The target is a bacterial type II toxin-antitoxin system RelE/ParE family toxin.

Target sequence: MSFEVDTIPNFEREAKRLKKKYSSLKNELTLLIEELENNPLQGTPLKNSFYKIRLSIKSKGKGKRGGARVITLVKVVAQKVYLVSIYDKSEQSDIDEAELGRIILELT

Starting antibody Fv, numbered sequentially along each chain: VH: QVQLVQSGAEVKKPGASVKVSCKASGYTFTRYKINWVRQAPGQGLEWMGEIIVGNGTAYYDEKFQGRVTMTRDTSISTAYMELSRLRSDDTAVYYCARSDRLSLNGMDYWGQGTTVTVSS VL: DIQMTQSPSFLSASVGDRVTITCRASQSIYGLLAWYQQKPEKAPKRLIYKASSLQSGVPSRFSGSGSGTEFTLTISSLQPEDFATYYCQQNNGVSPTFGQGTKLEIK

Predicted starting complex, target first:
Amino acid sequence: MSFEVDTIPNFEREAKRLKKKYSSLKNELTLLIEELENNPLQGTPLKNSFYKIRLSIKSKGKGKRGGARVITLVKVVAQKVYLVSIYDKSEQSDIDEAELGRIILELT
Amino acid sequence: QVQLVQSGAEVKKPGASVKVSCKASGYTFTRYKINWVRQAPGQGLEWMGEIIVGNGTAYYDEKFQGRVTMTRDTSISTAYMELSRLRSDDTAVYYCARSDRLSLNGMDYWGQGTTVTVSS
Amino acid sequence: DIQMTQSPSFLSASVGDRVTITCRASQSIYGLLAWYQQKPEKAPKRLIYKASSLQSGVPSRFSGSGSGTEFTLTISSLQPEDFATYYCQQNNGVSPTFGQGTKLEIK
Repeated sequence: MSFEVDTIPNFEREAKRLKKKYSSLKNELTLLIEELENNPLQGTPLKNSFYKIRLSIKSKGKGKRGGARVITLVKVVAQKVYLVSIYDKSEQSDIDEAELGRIILELT
Repeated sequence: QVQLVQSGAEVKKPGASVKVSCKASGYTFTRYKINWVRQAPGQGLEWMGEIIVGNGTAYYDEKFQGRVTMTRDTSISTAYMELSRLRSDDTAVYYCARSDRLSLNGMDYWGQGTTVTVSS
Repeated sequence: DIQMTQSPSFLSASVGDRVTITCRASQSIYGLLAWYQQKPEKAPKRLIYKASSLQSGVPSRFSGSGSGTEFTLTISSLQPEDFATYYCQQNNGVSPTFGQGTKLEIK
């Protein structure tokens, strides 16, 4: 049974910024969305049903550390995955719980 | 069924402004972007800009920066495009068109178009 | 901006013919390309998205292919209702851009 993948405004803003830097980003996101529809619990679990997914960015080059990180929120009962944040690992090492708290208010 | 219904035709003089509306139905308005695309007589399609309906953020093509404003009213599921300081070469059909939030798939549903005629 | 160049600009063909329209991008757009059909005095209608995915309700005689910089729209057996102008559009760039259009006339 497949999950519906959706986004929130914070993710859209962050993705638009990174798309200006990395020409392959939209293609990478297309592939990730297809994978999440069938495997919604990918990545490293964080607290409160968040997951952190490593996203390779081909236009960033293989020598550049870390690619991007995508944060998801999985609602198993509703069969939905929300893309809530994306960040460039070379600009930001991680995301803190206060930031995630602000971000999820967009779901209300 | 998804539908975008635009306001009626407008005739304007040079220097005036026009505001075109686009009423959405059949889907969750805040989950998509609205694009504005125009087509001058006998010409191709020209993208003017987009609005992220969820938060009201707009991005405009450089050609229209400073003359165009895109807004929305989520309480009535309606997007607006206002073009100011009209010139005769702004005569065109203006379309609203829906796209996904990440702009991955192009524009899946289009309004019927609004003819704006600018005559001197 | 990513420039999109269509060829041919004008095409005349008979009912039943196989028709191919091409679209070239000035830089890689991967598979982020859509095709539209526009009949006179009507809004464009999306036929294809992601280069090869057929829009629901579009006849199976339409197909799309390509990746990177070269893309094609094929109509396998031309019908009278296919008389229209066809546009490609890239959605990889900061701003979407359209090809100049291909006007298809049926003899």

All structures and binding outcomes here are computed predictions, not laboratory measurements.

## Design 1: VL Tyr30

What happens when VL p.Tyr30Gly removes an aromatic side chain from CDR-L1?

Result: This design is expected to be a much weaker binder than the start, which remains the incumbent, the best design so far. The tyrosine rests against target Ser24 and Asn27, and glycine has no side chain to replace it. Lost packing is a plausible cause, although the variant cannot be placed reliably on the target.

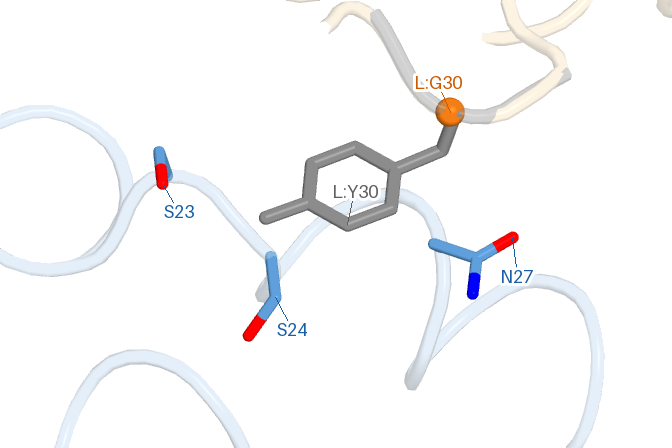
VL p.Tyr30Gly overlaid on the earlier pose, with the old side chain gray, the new residue orange and target Ser23, Ser24 and Asn27 blue. In every panel, a dashed line is a polar contact in that particular model; a bond that most other predictions lack is treated as absent in the text.

## Design 2: VH Arg101

How does VH p.Arg101Lys, exchanging one positive residue for another in CDR-H3, fare?

Result: The edit is predicted to be beneficial, and this design becomes the incumbent. Lysine keeps the salt bridges to target Asp6 and Glu12 and the hydrogen bond to the Thr7 backbone, though it no longer packs against Thr7. Elsewhere, VL Lys50 gains contact with target Thr30, while target Lys16 loses both a repulsive neighbour, VH Lys33, and a salt bridge to VH Glu50. The gain may reflect the balance of these shifts.

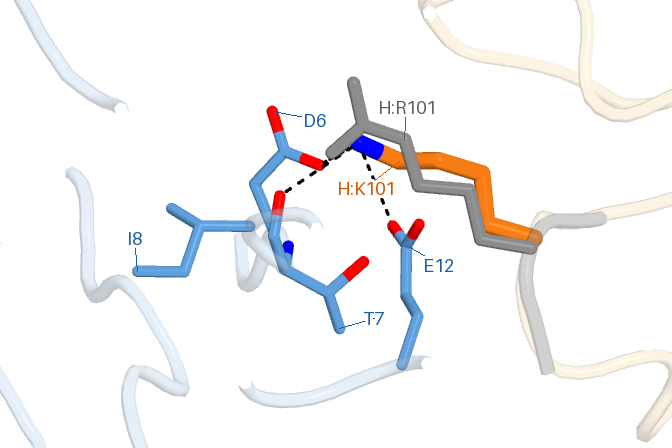
VH p.Arg101Lys beside target Asp6, Thr7, Ile8 and Glu12.

## Design 3: VH Asn55

What does VH p.Asn55Gly do in CDR-H2?

Result: A much stronger binder is expected, and Gly55 joins Lys101 in the incumbent. Asparagine only grazes target Pro9, and glycine makes no lasting contact. However, VH Arg31 gains a hydrogen bond to the backbone of target Val5. Glycine may let the loop settle more favorably, but its own contacts do not explain so large a gain.

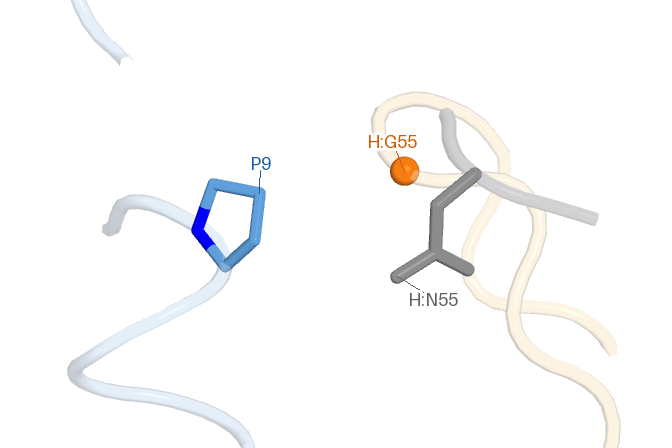
VH p.Asn55Gly near target Pro9.

## Design 4: VH Lys33

What follows from removing a positive charge in CDR-H1 with VH p.Lys33Asn?

Result: The edit is predicted to be strongly deleterious, so the incumbent stands. Neither residue touches the target consistently, which suggests an indirect effect. VH Arg31 loses its packing against target Glu4 and Asp6 and its hydrogen bond to Val5. New backbone hydrogen bonds from VH Leu102 and Ser103, to target Lys19 and Lys26 respectively, apparently do not compensate.

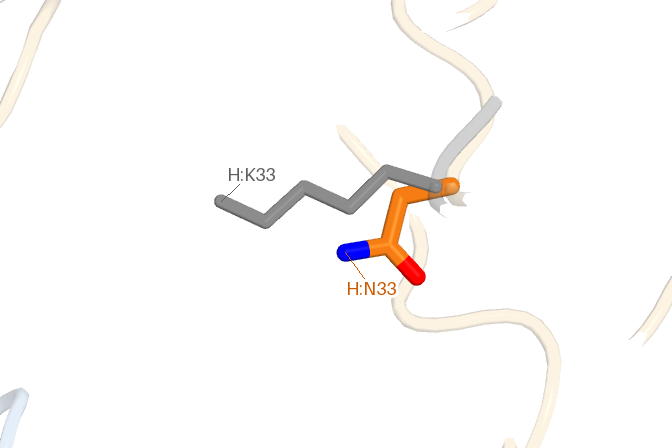
VH p.Lys33Asn, with no target residue near enough to draw.

## Design 5: VH Leu104

How does a small polar residue perform in CDR-H3, with VH p.Leu104Ser?

Result: This design is expected to bind far more weakly than the incumbent and is set aside. Leucine lies against target Lys26, whereas serine contacts Thr30 and hydrogen-bonds to it. Meanwhile VH Leu102 leaves target Thr7 and Phe11 for Leu29 and Ile33. The new hydrogen bond seems a poor trade for this rearranged packing.

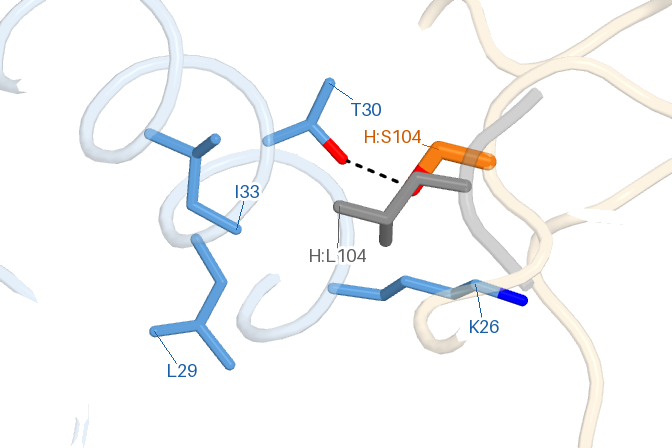
VH p.Leu104Ser among target Lys26, Leu29, Thr30 and Ile33.

## Design 6: VH Ser103

What is the effect of VH p.Ser103Gly, between the two leucines of CDR-H3?

Result: The prediction is neutral, and the incumbent keeps its serine. Both residues merely brush target Lys26, so the serine hydroxyl appears to contribute little.

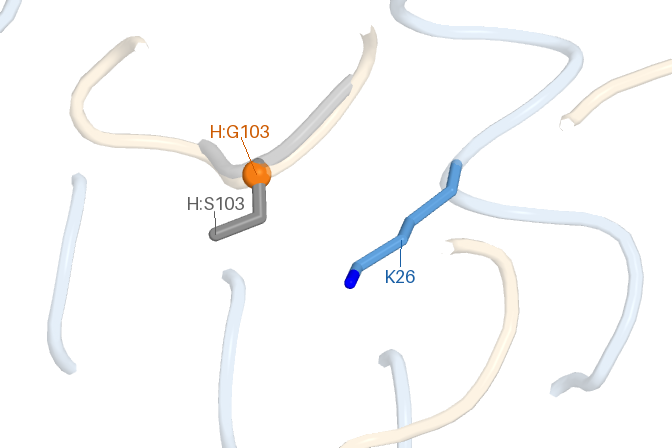
VH p.Ser103Gly next to target Lys26.

## Design 7: VL Asn92

How does the design respond to VL p.Asn92Gly in CDR-L3?

Result: Much weaker binding is predicted, and the edit is dropped. Asn92 hydrogen-bonds to the backbone of target Ser23 and, through its own backbone, to Lys19. Glycine loses both bonds and only skims Ser23 and Lys26. VL Tyr30 also loses its hydrogen bond to target Ser23, suggesting that the asparagine supports a small polar network.

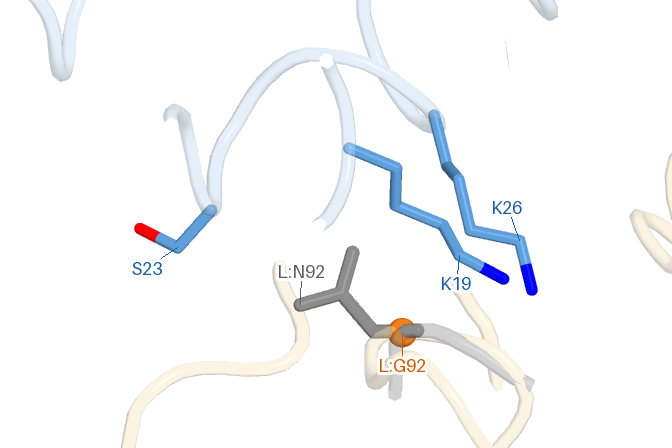
VL p.Asn92Gly with target Lys19, Ser23 and Lys26.

## Design 8: VH Thr57

What comes of adding a negative charge to CDR-H2 with VH p.Thr57Asp?

Result: This design is expected to be a stronger binder and becomes the incumbent, carrying VH Gly55, Asp57 and Lys101. Threonine has no stable contact with the target, while aspartate forms a salt bridge with Arg13. Pairing with this positive side chain on a target helix probably accounts for the gain.

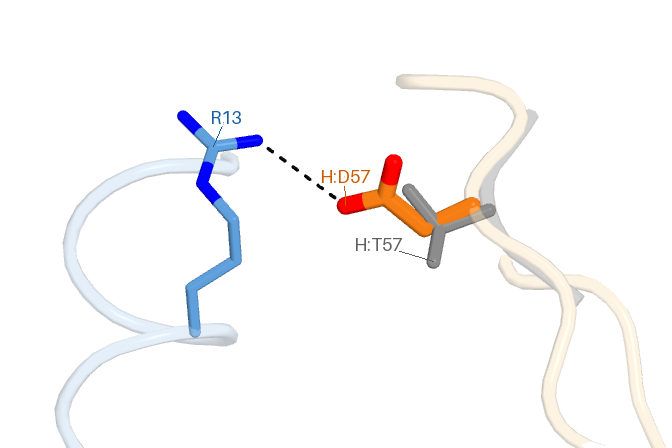
VH p.Thr57Asp beside target Arg13.

## Design 9: VH Lys33

How does the CDR-H1 edit VH p.Lys33Asn fare with Asp57 present?

Result: Here it is predicted to be neutral, leaving the incumbent unchanged. Lysine has no steady partner, while asparagine hydrogen-bonds to target Glu12. VH Lys101 in turn exchanges its salt bridge to that glutamate for packing, so gain and loss may cancel. The same edit is predicted to be strongly deleterious in design 4, so its effect seems to depend on the surrounding sequence.

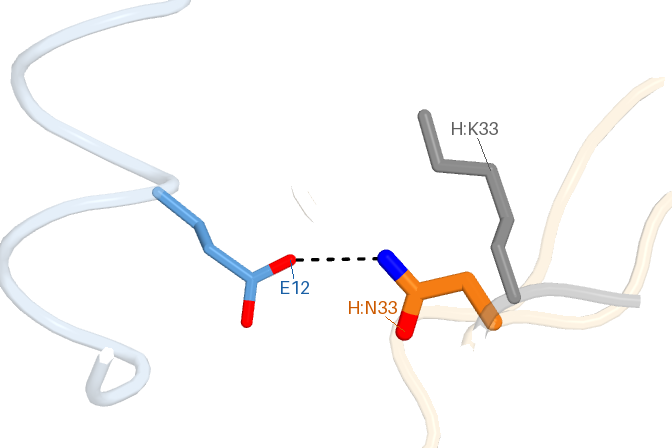
VH p.Lys33Asn beside target Glu12.

## Design 10: VH Ile52

Does side-chain branching matter in CDR-H2, as tested by VH p.Ile52Leu?

Result: Predicted binding is about the same, and the edit is not carried forward. Isoleucine packs against target Glu12, whereas leucine hardly reaches it. Loosening this contact appears to cost little.

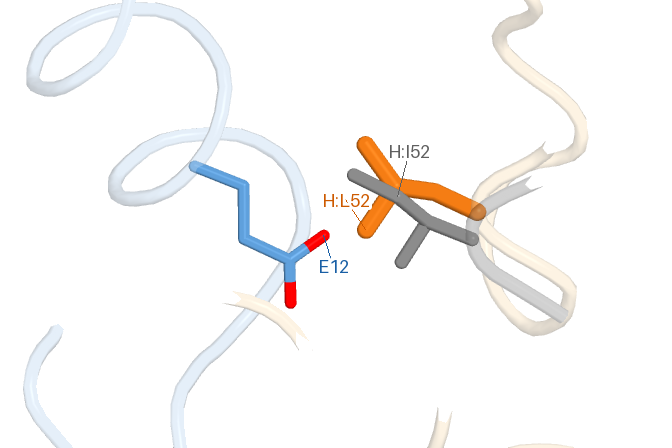
VH p.Ile52Leu near target Glu12.

## Design 11: VH Leu102

What happens when VH p.Leu102Glu puts an acidic residue into CDR-H3?

Result: The expectation is a far weaker binder, so the incumbent stays. Leucine sits against target Thr7 and Phe11. The glutamate variant has no dependable modelled pose, so its contacts are unknown. A carboxylate is costly to remove from water, and probably suits this largely nonpolar patch poorly.

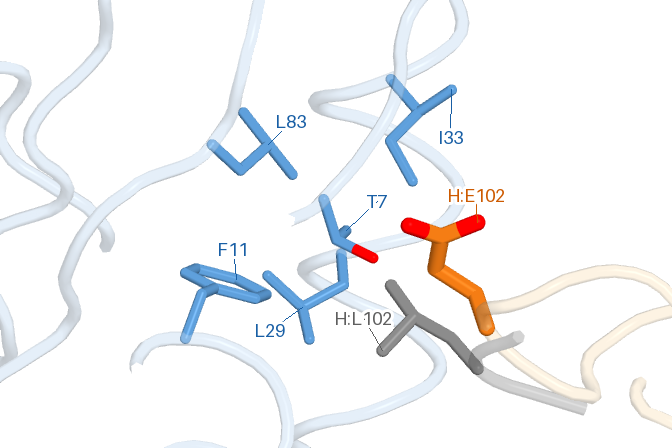
VH p.Leu102Glu overlaid on the earlier pose, with target Thr7, Phe11, Leu29, Ile33 and Leu83.

## Design 12: VL Ser53

What does the extra methyl group of VL p.Ser53Thr do in CDR-L2?

Result: The edit is predicted to be neutral and is not retained. Neither serine nor threonine engages the target steadily, which fits the lack of an effect.

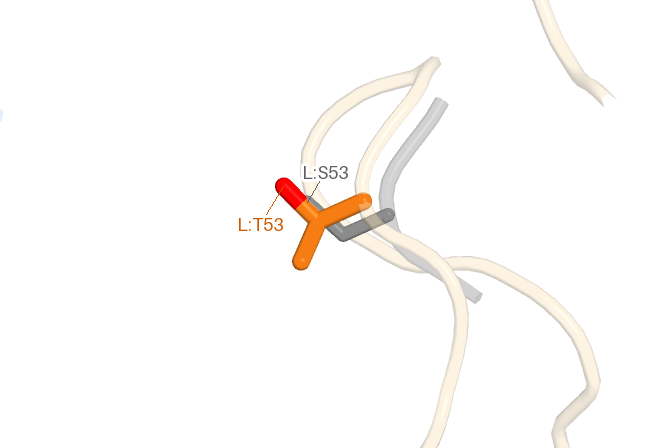
VL p.Ser53Thr, with no target residue close enough to show.

## Design 13: VL Asn91

How does turning an amide into an acid in CDR-L3, VL p.Asn91Asp, play out?

Result: This design is expected to bind about as well as the incumbent, which holds its place. Both residues hydrogen-bond to target Lys26 through their backbone, and the new charge forms no salt bridge. That lysine also swaps a backbone partner, VL Gly93, for VH Leu102. A contact made by the main chain plausibly tolerates so similar a side chain.

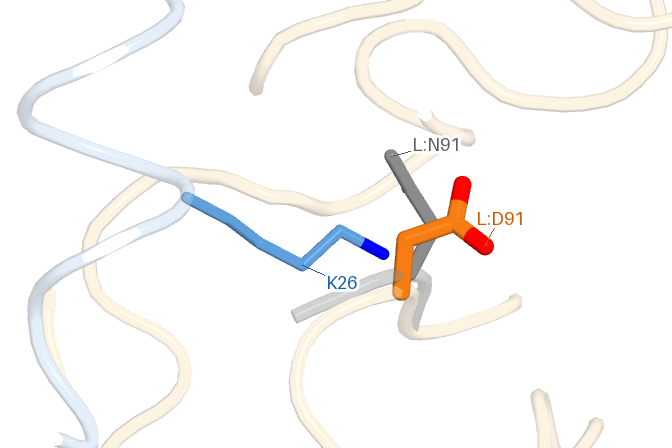
VL p.Asn91Asp next to target Lys26.

## Design 14: VH Ser103

What does a long, positive side chain do in CDR-H3, with VH p.Ser103Arg?

Result: A strongly deleterious effect is predicted, and serine stays. Where serine lightly touches target Lys26, arginine forms a salt bridge with Glu37, but VL Asn92 loses its backbone hydrogen bond to target Lys19. Since glycine is tolerated here, arginine's bulk or charge may disturb the fit by more than the salt bridge repays.

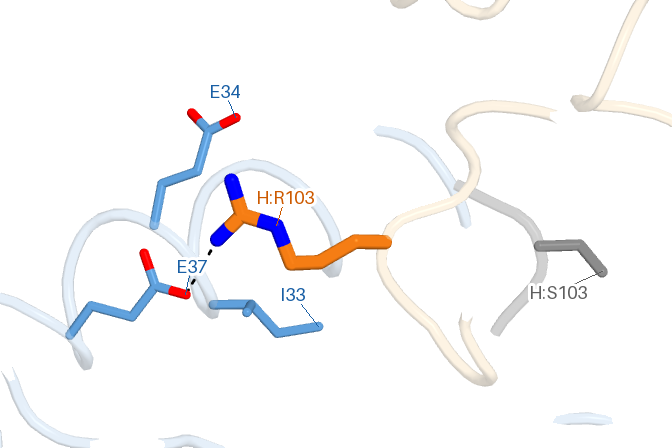
VH p.Ser103Arg with target Ile33, Glu34 and Glu37, the earlier binder overlaid on the new pose.

## Design 15: VH Leu104

How does a shorter hydrophobic residue serve in CDR-H3, with VH p.Leu104Val?

Result: The design is expected to be a much weaker binder, and the incumbent is kept. Valine still packs against target Lys26, yet VH Leu102 moves from target Thr7 and Phe11 to Ile33, and VL Asn92 loses its bond to target Lys19. Serine at this position displaces VH Leu102 similarly. Leucine's length and shape therefore seem to hold the loop in place in a way that hydrophobicity alone cannot.

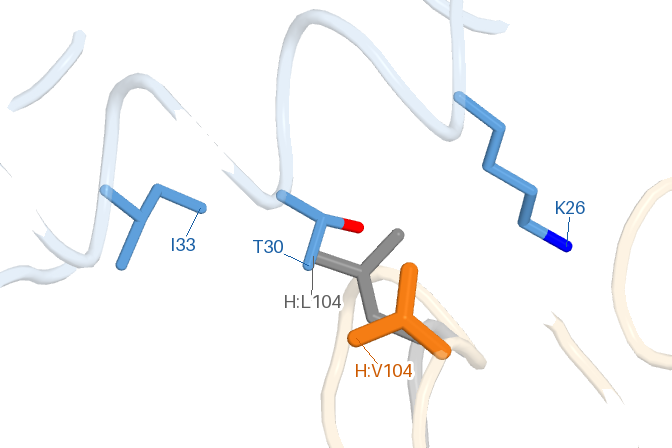
VH p.Leu104Val among target Lys26, Thr30 and Ile33.

## Design 16: VH Lys101

What happens when VH p.Lys101Leu makes this CDR-H3 position nonpolar?

Result: The edit is predicted to be deleterious and is not adopted. Leucine packs along target Thr7, Ile8 and Pro9 but gives up lysine's salt bridges to Asp6 and Glu12 and its hydrogen bond to the Thr7 backbone. VH Lys33 picks up target Glu12, while VH Arg31 and VL Lys50 lose their bridges to target Glu4 and Glu34, respectively. This acidic patch appears to prefer a positive partner.

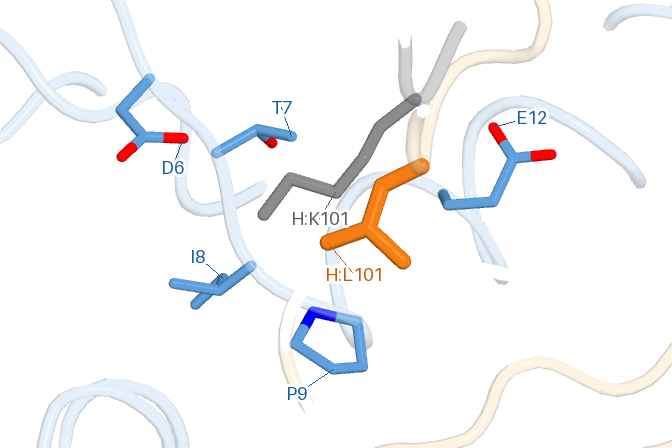
VH p.Lys101Leu with target Asp6, Thr7, Ile8, Pro9 and Glu12.

## The final incumbent

The best of the series is design 8, VH p.Asn55Gly + p.Thr57Asp + p.Arg101Lys, with VL unchanged. It is expected to be a much stronger binder than the start, and its interface is modelled with confidence.

Final sequence: VH: QVQLVQSGAEVKKPGASVKVSCKASGYTFTRYKINWVRQAPGQGLEWMGEIIVGGGDAYYDEKFQGRVTMTRDTSISTAYMELSRLRSDDTAVYYCARSDKLSLNGMDYWGQGTTVTVSS VL: DIQMTQSPSFLSASVGDRVTITCRASQSIYGLLAWYQQKPEKAPKRLIYKASSLQSGVPSRFSGSGSGTEFTLTISSLQPEDFATYYCQQNNGVSPTFGQGTKLEIK

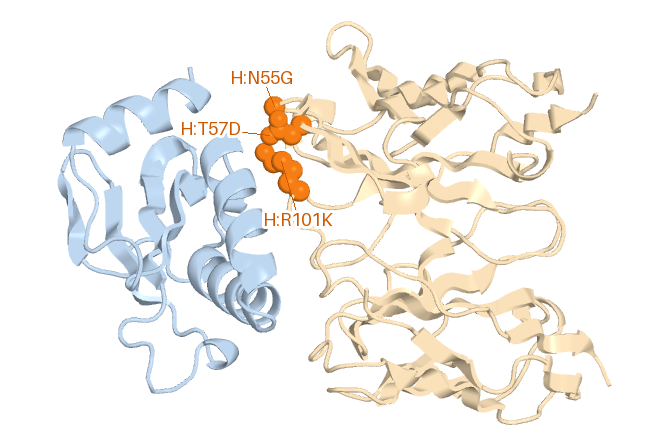
The whole final complex, with the target pale blue, the binder pale orange and side chains that differ from the start as orange spheres.

## What does this target want from a binder?

The predictions favor matched charges around a closely fitted CDR-H3. At VH 101, lysine does better than arginine or leucine against target Asp6 and Glu12, and aspartate at VH 57 suits target Arg13. VH Arg31, VH Glu50 and VL Lys50 also form modelled salt bridges, though no edit tests them directly.

For packing, the predictions favor leucine at VH 102 against target Thr7 and Phe11, leucine at VH 104 against target Lys26, and tyrosine at VL 30 against target Ser23, Ser24 and Asn27. They also favor the hydrogen-bonding asparagine at VL 92 and, probably for indirect reasons, glycine at VH 55.

They argue against reducing VL Tyr30 or Asn92 to glycine, placing an acid at VH 102, shortening VH Leu104, or putting arginine at VH 103, where a small residue suffices. A new hydrogen bond or salt bridge is best judged together with the contacts that are lost when it forms.